# Mutating a nanobody against a GreA/GreB domain protein

A tyrosine sits on one strand of the target, close to a loop that carries a pair of aspartates, so an aromatic ring and negative charge meet in one spot. The target is a transcription elongation factor GreA/GreB C-terminal domain-containing protein from Bacillales, and the binder is a nanobody.

Target sequence: MSHSLLHQDVKLQLVSQLVYFDEEKTRFLDHYFPDHGRERNKVEQVLFVYSSVLEKIVNDFNETTLHSSVIIGSRVKLRYLDDDYEESYTIVFPQQTDAGQNRISFLSPIGMQLLMTKKGETYGLIVPSGEIKVKIEEVAYDNCGQI

Starting nanobody: EVQLLESGGGEVQPGGSLRLSCAASGFTFSKYQMSWYRQAPGKQREWVSTINKGGKTIYAESVKGRFTISRDNAKNTLYLQMSSLRAEDTAVYYCAARETDIDDRDDLFPYGRPYWGQGTLVTVKP

Co-folded model of the target and the binder:
């Protein structure tokens, strides 16, 4: 497969996400957040910002922009700063989860906080016991952004 | 303070069995996701198996069908029953505990960094 054909397939996945969040967002939110509460509002806000990020990637599509931020379909390697333990997650749509391969939903507590983070930056992850500092060591779109 | 103490390691012939235990204290055991990892000499620590709060289990492909993870919340103890052991199973085995979302009883996904035990050595003779 030529490099340009592979890039076209990835771009089509990202365009599909944009279309999905434009046309199906209300149905998606009603399915996962039927109560119309605070959590639904937070996710809707995140999806608004996410769509803007995704649009920029699609409009300037290349290896650098594709791998610049964690998006749905990205593999992210993070390092916990308190003990230097490293691990990777792949961020996916809820139907595509696989705990054994660390494929986590972007709606999960960790998935939501990793979305739109950038390689080389340090973030505070919120967990029940408080805040854990992590550094994002690697970000790569891993062809896992299917709806 | 989270404390995890593994035991049950030792030497075994190929095809043999061992049962590892991990005694836990310093946290509400029944509310934590528990896992086993292993590290062979000169290699990175690799995930072996996970059991969530509700008892749902998942395994690495390399051990599926041979290893069984279980927990006894009354005894604050995690177990790994290993059978059909092979030379490549030789490693230090580590118990790990992770915080979970209090409201999500069936999640199998990790949350935050693991807390580690000190490990127990399993050697499968050549």
């Amino acid at each position: 497969m030529s490099h340009s054909l592979l890039h076209q397939d990835v771009k089509l996945q990202l365009v599909s996400q944009l279309v999905y969040f434009d046309e199906e967002k209300t149905r998606f939110l009603d399915h996962y957040f039927p109560d119309h509460g605070r959590e639904r509002n937070k996710v809707e806000q995140v999806l608004f910002v996410y769509s803007s990020v995704l649009e920029k990637i699609v409009n300037d599509f290349n290896e650098t922009t594709l791998h610049s931020s964690v998006i749905i379909g990205s593999r992210v390697k993070l390092r916990y700063l308190d003990d230097d333990y490293e691990e990777s997650y792949t961020i996916v749509f809820p139907q595509q989860t696989d705990a054994g391969q660390n494929r986590i939903s972007f709606l999960s507590p960790i998935g939501m906080q990793l979305l739109m983070t950038k390689k080389g930056e340090t973030y505070g992850l919120i967990v029940p016991s408080g805040e854990i500092k992590v550094k994002i060591e690697e970000v790569a779109y891993d062809n896992c952004g299917q709806i | 303070e989270v404390q995890l103490l593994e035991s049950g390691g030792g030497e075994v012939q190929p095809g043999g069995s061992l049962r590892l235990s991990c005694a836990a204290s310093g946290f509400t055991f029944s509310k934590y996701q528990m896992s086993w990892y292993r590290q062979a000499p000169g290699k990175q620590r690799e995930w072996v198996s996970t059991i969530n709060k509700g008892g749902k289990t998942i395994y690495a492909e390399s051990v599926k069908g041979r290893f069984t993870i279980s927990r006894d919340n009354a005894k604050n103890t995690l177990y790994l029953q290993m059978s059909s052991l092979r030379a490549e199973d030789t490693a230090v085995y580590y118990c790990a505990a992770r915080e979970t979302d209090i409201d999500d009883r069936d999640d199998l996904f990790p949350y935050g960094r693991p807390y580690w035990g000190q490990g127990t050595l399993v050697t499968v003779k050549p």

All structures and effects on binding described here are computed, not measured. Numbering runs sequentially along each chain, with no antibody scheme. Each trial mutates the template, meaning the best design so far.

At the start, the binder's CDR3 loop makes most of the contacts. Its framework residues Trp47 and Trp116 rest on the target's Gly100 and Tyr85, respectively, and Ile58 of CDR2 meets target Ala99 and Gly100.

## R113Y

Arg113 in CDR3 lies against target Tyr80 and Asp82 and forms salt bridges with Asp82 and Asp83. Can tyrosine take its place?

The variant ranks far lower, and the template stays. No reliable complex emerges, probably because a neutral ring cannot pair with the acidic loop.

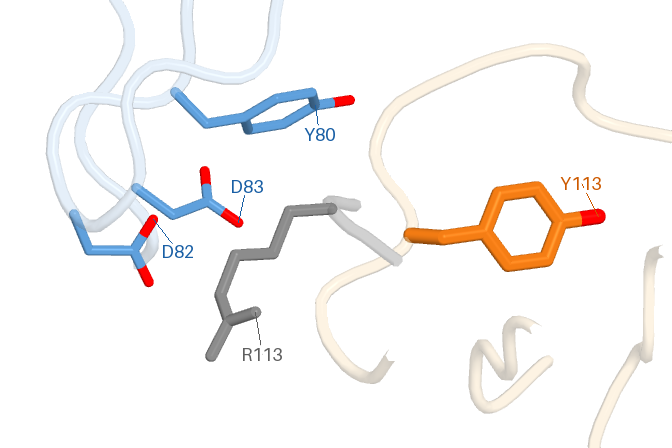
R113Y laid onto the earlier pose, with the old side chain gray, the new one orange, and target Tyr80, Asp82 and Asp83 blue. Each close-up shows one of several predicted models, with close polar atoms joined by dashes; the description keeps to bonds found in a majority of the models.

## L108F and R113Y

What if the same replacement of the salt-bridging Arg113 comes with phenylalanine at CDR3's Leu108, which touches target Ala99?

Predicted affinity decreases sharply. The binder's placement is uncertain, and the extra ring apparently cannot make up for the missing charge.

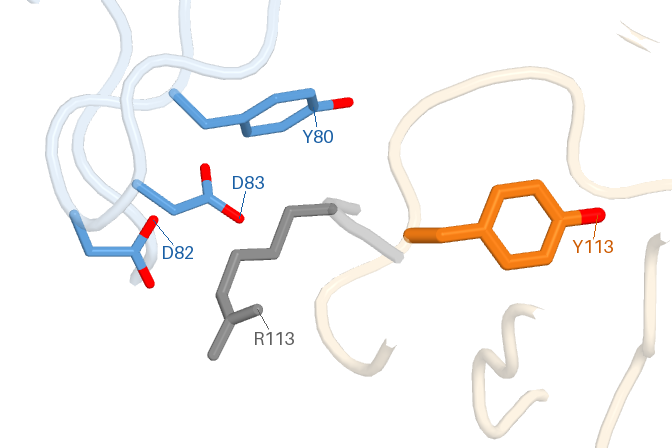
R113Y laid onto the earlier pose beside target Tyr80, Asp82 and Asp83.

## R105P

Arg105 in CDR3 has no lasting contact with the target. What does proline do there?

The calculation favors it, and R105P enters the template. Pro105 makes no steady contact either, but binder Phe109 now reaches target Asp98, and binder Tyr111 reaches target Ser108. Proline restricts the backbone and may hold the loop in a suitable shape.

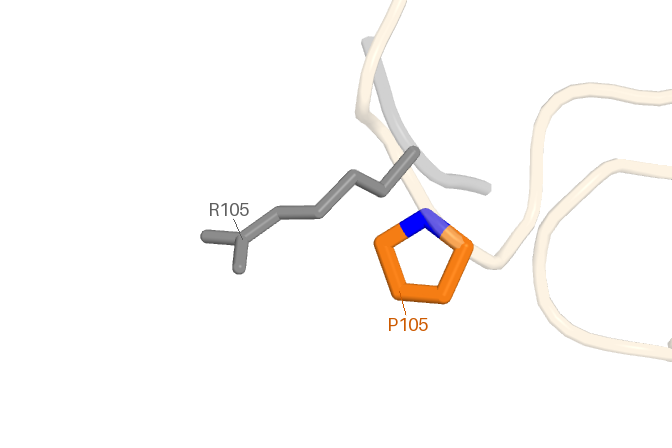
R105P with the old binder laid onto the new pose and no target residue near enough to draw.

## R113I

Can isoleucine stand in for Arg113 against the target's Tyr80, Asp82 and Asp83?

This mutation is predicted to impair binding severely, leaving no dependable pose. A short, branched hydrocarbon presumably lacks the reach and charge that the aspartates call for.

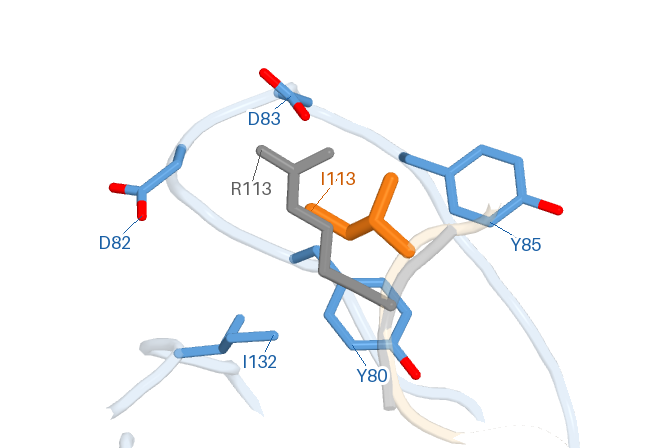
R113I among target Tyr80, Asp82, Asp83, Tyr85 and Ile132.

## P110M and R113Y

Pro110 in CDR3 rests on target Tyr89. How does methionine fare there, alongside tyrosine in place of the aspartate-binding Arg113?

The pair is strongly disfavored, and its contacts cannot be trusted. R113Y was already damaging alone, so this says little about methionine.

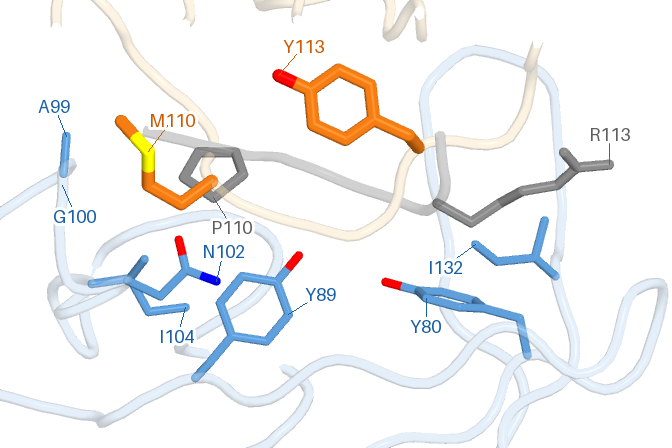
P110M and R113Y laid onto the earlier pose near target Tyr80, Tyr89, Ile104 and Ile132.

## E99K and L108V

In CDR3, Glu99 leans on target Pro128, while Leu108 only grazes target Ala99. What follows when they become lysine and valine?

The design ranks far below the template. The new residues keep those contacts, but binder Phe109 leaves target Ile104 and binder Pro110 leaves target Tyr89. Either the reversed charge or the branched valine may shift the loop.

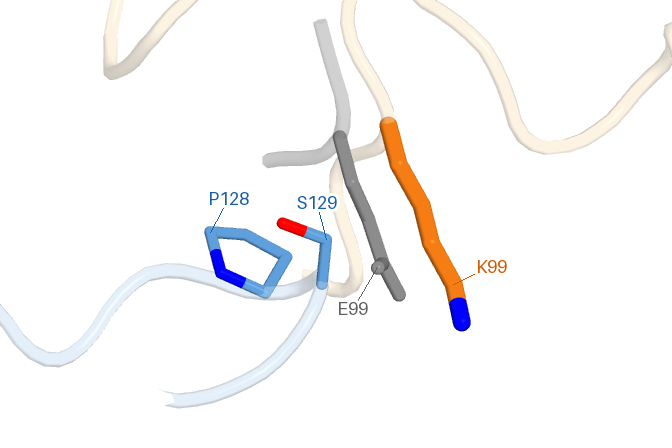
E99K beside target Pro128 and Ser129.

## R113F and P114V

Arg113 pairs with the target's aspartates, and its CDR3 neighbor Pro114 sits against target Tyr85. Would phenylalanine and valine suit this stretch?

They are expected to reduce affinity greatly. No clear binding mode remains. Losing the positive charge could be explanation enough, which leaves valine's share unknown.

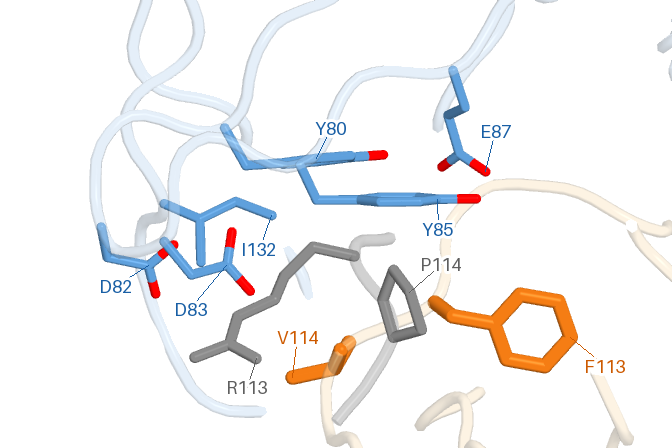
R113F and P114V laid onto the earlier pose near target Tyr80, Asp82, Asp83 and Tyr85.

## R98Y and P114A

Arg98 in CDR3 forms a salt bridge with target Glu87. What if it becomes tyrosine while Pro114, on target Tyr85, becomes alanine?

Predicted affinity falls steeply, and the nanobody has no settled position. Removing the ion pair, loosening the backbone, or both could be responsible.

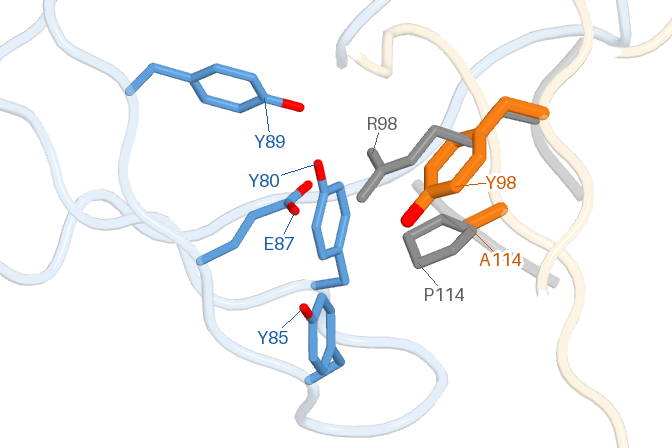
R98Y and P114A laid onto the earlier pose near target Tyr80, Tyr85, Glu87 and Tyr89.

## I102L and R113Y

Ile102 in CDR3 makes no regular target contact. How does leucine there combine with tyrosine replacing Arg113 at the target's acidic loop?

The combination ranks much lower and cannot be placed reliably, echoing R113Y alone.

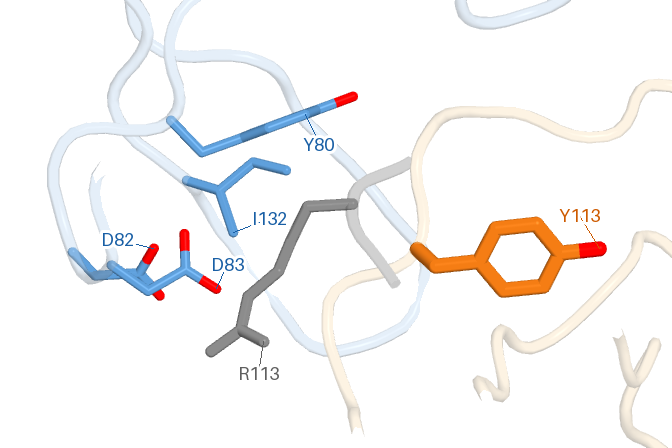
R113Y laid onto the earlier pose near target Tyr80, Asp82, Asp83 and Ile132.

## F29V and R98Y

Phe29 in CDR1 has no stable partner on the target, whereas Arg98 pairs with target Glu87. What do valine and tyrosine bring, respectively?

The calculation heavily disfavors them and gives no convincing complex. The lost salt bridge is again a suspect, though shrinking Phe29 could also disturb the nanobody's own packing.

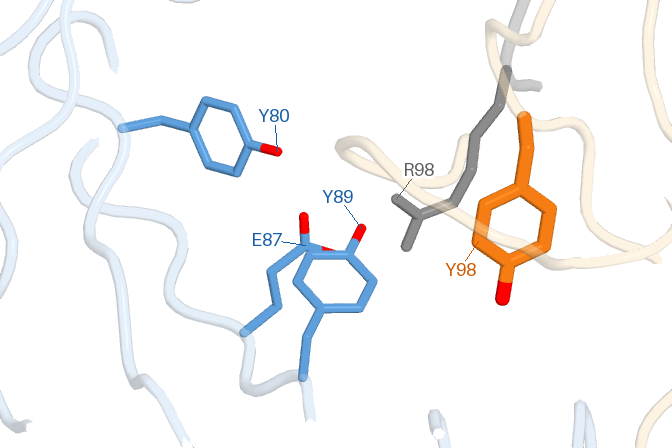
R98Y beside target Tyr80, Glu87 and Tyr89.

## I102L and P110M

Suppose Ile102, which lacks a steady contact, becomes leucine, and Pro110, on target Tyr89, becomes methionine. How does that rank with Arg113 intact?

It ranks far lower, with no trustworthy pose. Since I102L is conservative, losing proline's compact, rigid ring seems the likelier cause, although neither mutation is tested alone.

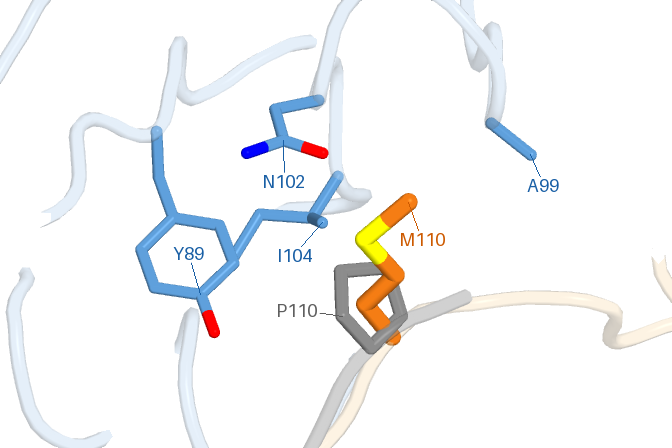
P110M among target Tyr89, Ala99, Asn102 and Ile104.

## F109M and P110Q

Phe109 in CDR3 covers target Thr97, Asp98, Ala99 and Ile104, and binder Pro110 meets target Tyr89. Can methionine and glutamine do these jobs?

Predicted affinity decreases. Met109 keeps all those contacts except Ile104, Gln110 merely brushes target Tyr89, Ala99, Asn102 and Ile104, and binder Ile58 loses target Ala99. Flexible chains may fill this patch less snugly than rings.

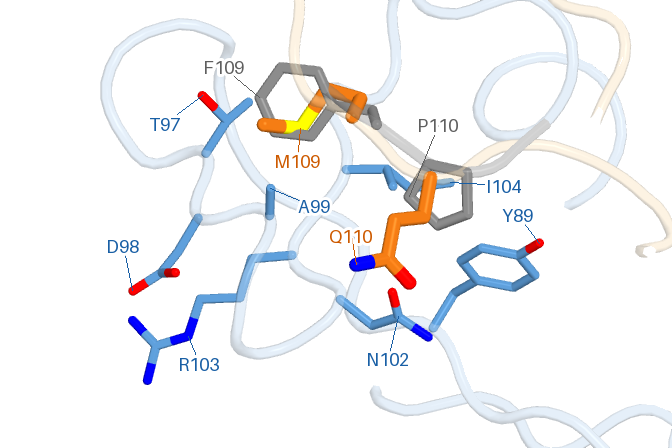
F109M and P110Q near target Tyr89, Thr97, Asp98, Ala99, Asn102 and Ile104.

## K53I and R113K

Lys53 in CDR2 has no persistent contact, while Arg113 engages target Tyr80, Asp82 and Asp83. What happens with isoleucine at the first and lysine at the second?

This variant ranks higher, and both mutations join the template. Lys113 preserves arginine's packing and salt bridges and also reaches target Ile132, although binder Tyr111 loses target Ser108 and Ile110. Ile53 makes no steady contact. The retained charge probably explains why lysine is tolerated, but the gain cannot be assigned to either mutation.

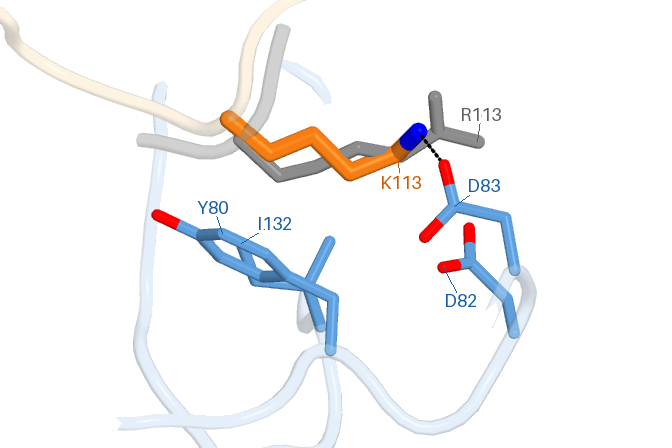
R113K among target Tyr80, Asp82, Asp83 and Ile132.

## I53T and R98Y

Arg98 now donates a hydrogen bond to target Tyr89 besides pairing with target Glu87. Does tyrosine fit there when Ile53, with no firm contact, becomes threonine?

The mutations are predicted to impair binding badly, and the arrangement of the complex is unresolved. R98Y has now fared poorly with different companions, suggesting that arginine's charge and hydrogen bonding matter.

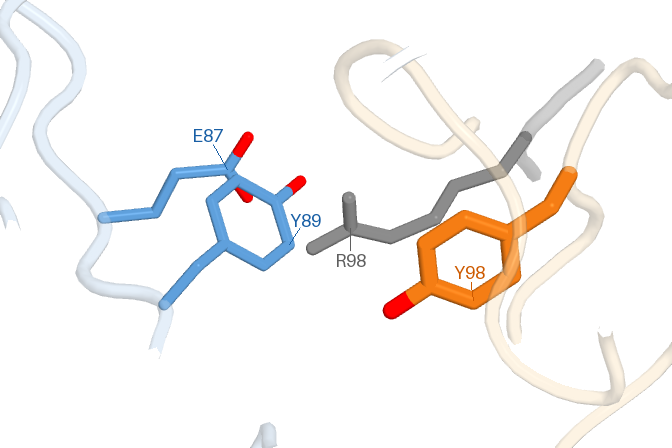
R98Y beside target Glu87 and Tyr89.

## P110V and Y111F

Binder Pro110 touches target Tyr89, and its CDR3 neighbor Tyr111 lies against target Pro109 and Pro128. What comes of substituting valine and phenylalanine?

Expected affinity drops a long way, with no well-defined pose. Valine gives up proline's backbone constraint and phenylalanine lacks tyrosine's hydroxyl, so either might be at fault.

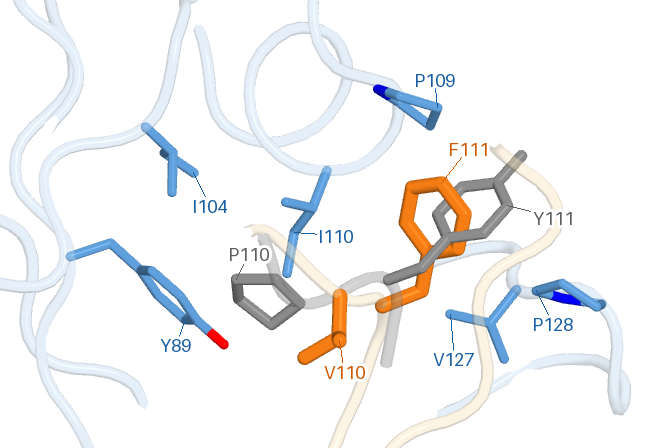
P110V and Y111F near target Tyr89, Ile104, Pro109, Ile110, Val127 and Pro128.

## K31S and D107Y

Neither Lys31 in CDR1 nor Asp107 in CDR3 contacts the target consistently. What if they become serine and tyrosine?

The pair is expected to enhance affinity and is carried into the template. Ser31 still has no steady contact, Tyr107 skims target Ser108 and Pro109, and binder Tyr111 gains target Ile110 and Val127. The loop may sit better on this hydrophobic patch, though the mutations' separate effects are unknown.

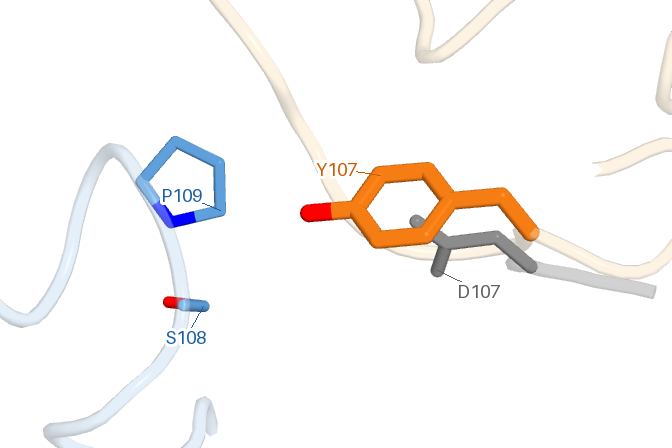
D107Y beside target Ser108 and Pro109.

## E99D and F109T

Binder Glu99 now lies against target Pro128 and Ser129, hydrogen bonding to the serine's backbone and side chain. Binder Phe109 covers target Thr97, Ala99 and Ile104. Can the smaller aspartate and threonine serve?

The calculation strongly disfavors them. Asp99 keeps the hydrogen bonds but packs only against Pro128, and Thr109 retains only Ile104. Binder Pro110 also loses target Tyr89, and binder Tyr111 loses target Val127. Thinner packing plausibly explains the drop, and either mutation may contribute.

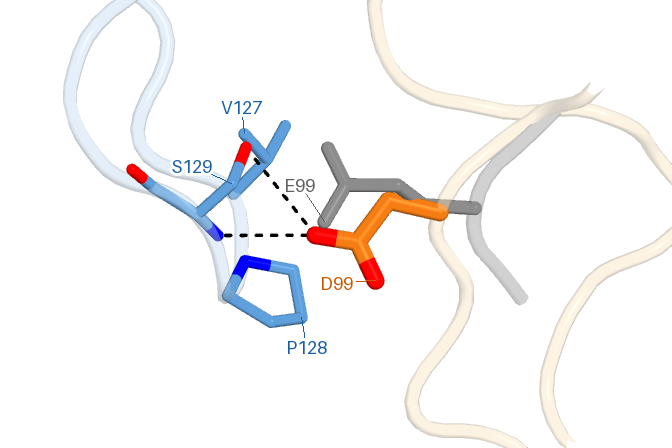
E99D beside target Val127, Pro128 and Ser129.

## The resulting design

The best design overall carries K31S, K53I, R105P, D107Y and R113K. It ranks far higher than the start, and its interface is predicted with confidence.

Final nanobody: EVQLLESGGGEVQPGGSLRLSCAASGFTFSSYQMSWYRQAPGKQREWVSTINIGGKTIYAESVKGRFTISRDNAKNTLYLQMSSLRAEDTAVYYCAARETDIDDPDYLFPYGKPYWGQGTLVTVKP

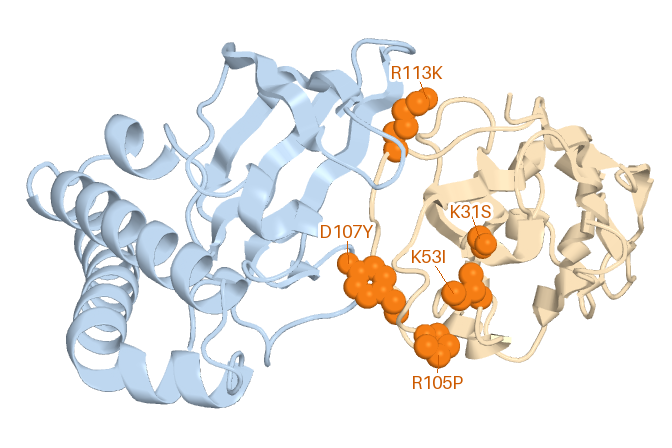
The final complex, with the target pale blue, the binder pale orange and side chains that differ from the start as orange spheres.

## What this target wants

The predictions favor long, positively charged side chains facing the target's acids: lysine or arginine at binder position 113 for Asp82 and Asp83, and arginine at 98 for Glu87. Every variant with a neutral residue at either position ranks far lower, though only at 113 is that change tested alone.

They also favor a run of rings in CDR3. Phe109 covers target Thr97, Ala99 and Ile104, Pro110 meets target Tyr89, and Tyr111 lies on target Pro109, Ile110, Val127 and Pro128. Around these, binder Glu99 hydrogen bonds to target Ser129, Pro114 and Trp116 rest on target Tyr85, and Trp47 and Ile58 meet the target's loop at Gly100 and Ala99.

The paired mutations argue against replacing the rings at binder positions 109 and 110, or shortening Glu99 or reversing its charge. Each favored trial instead changes at least one residue without a steady target contact, most clearly in R105P, while preserving the charges and rings that carry the modelled interface.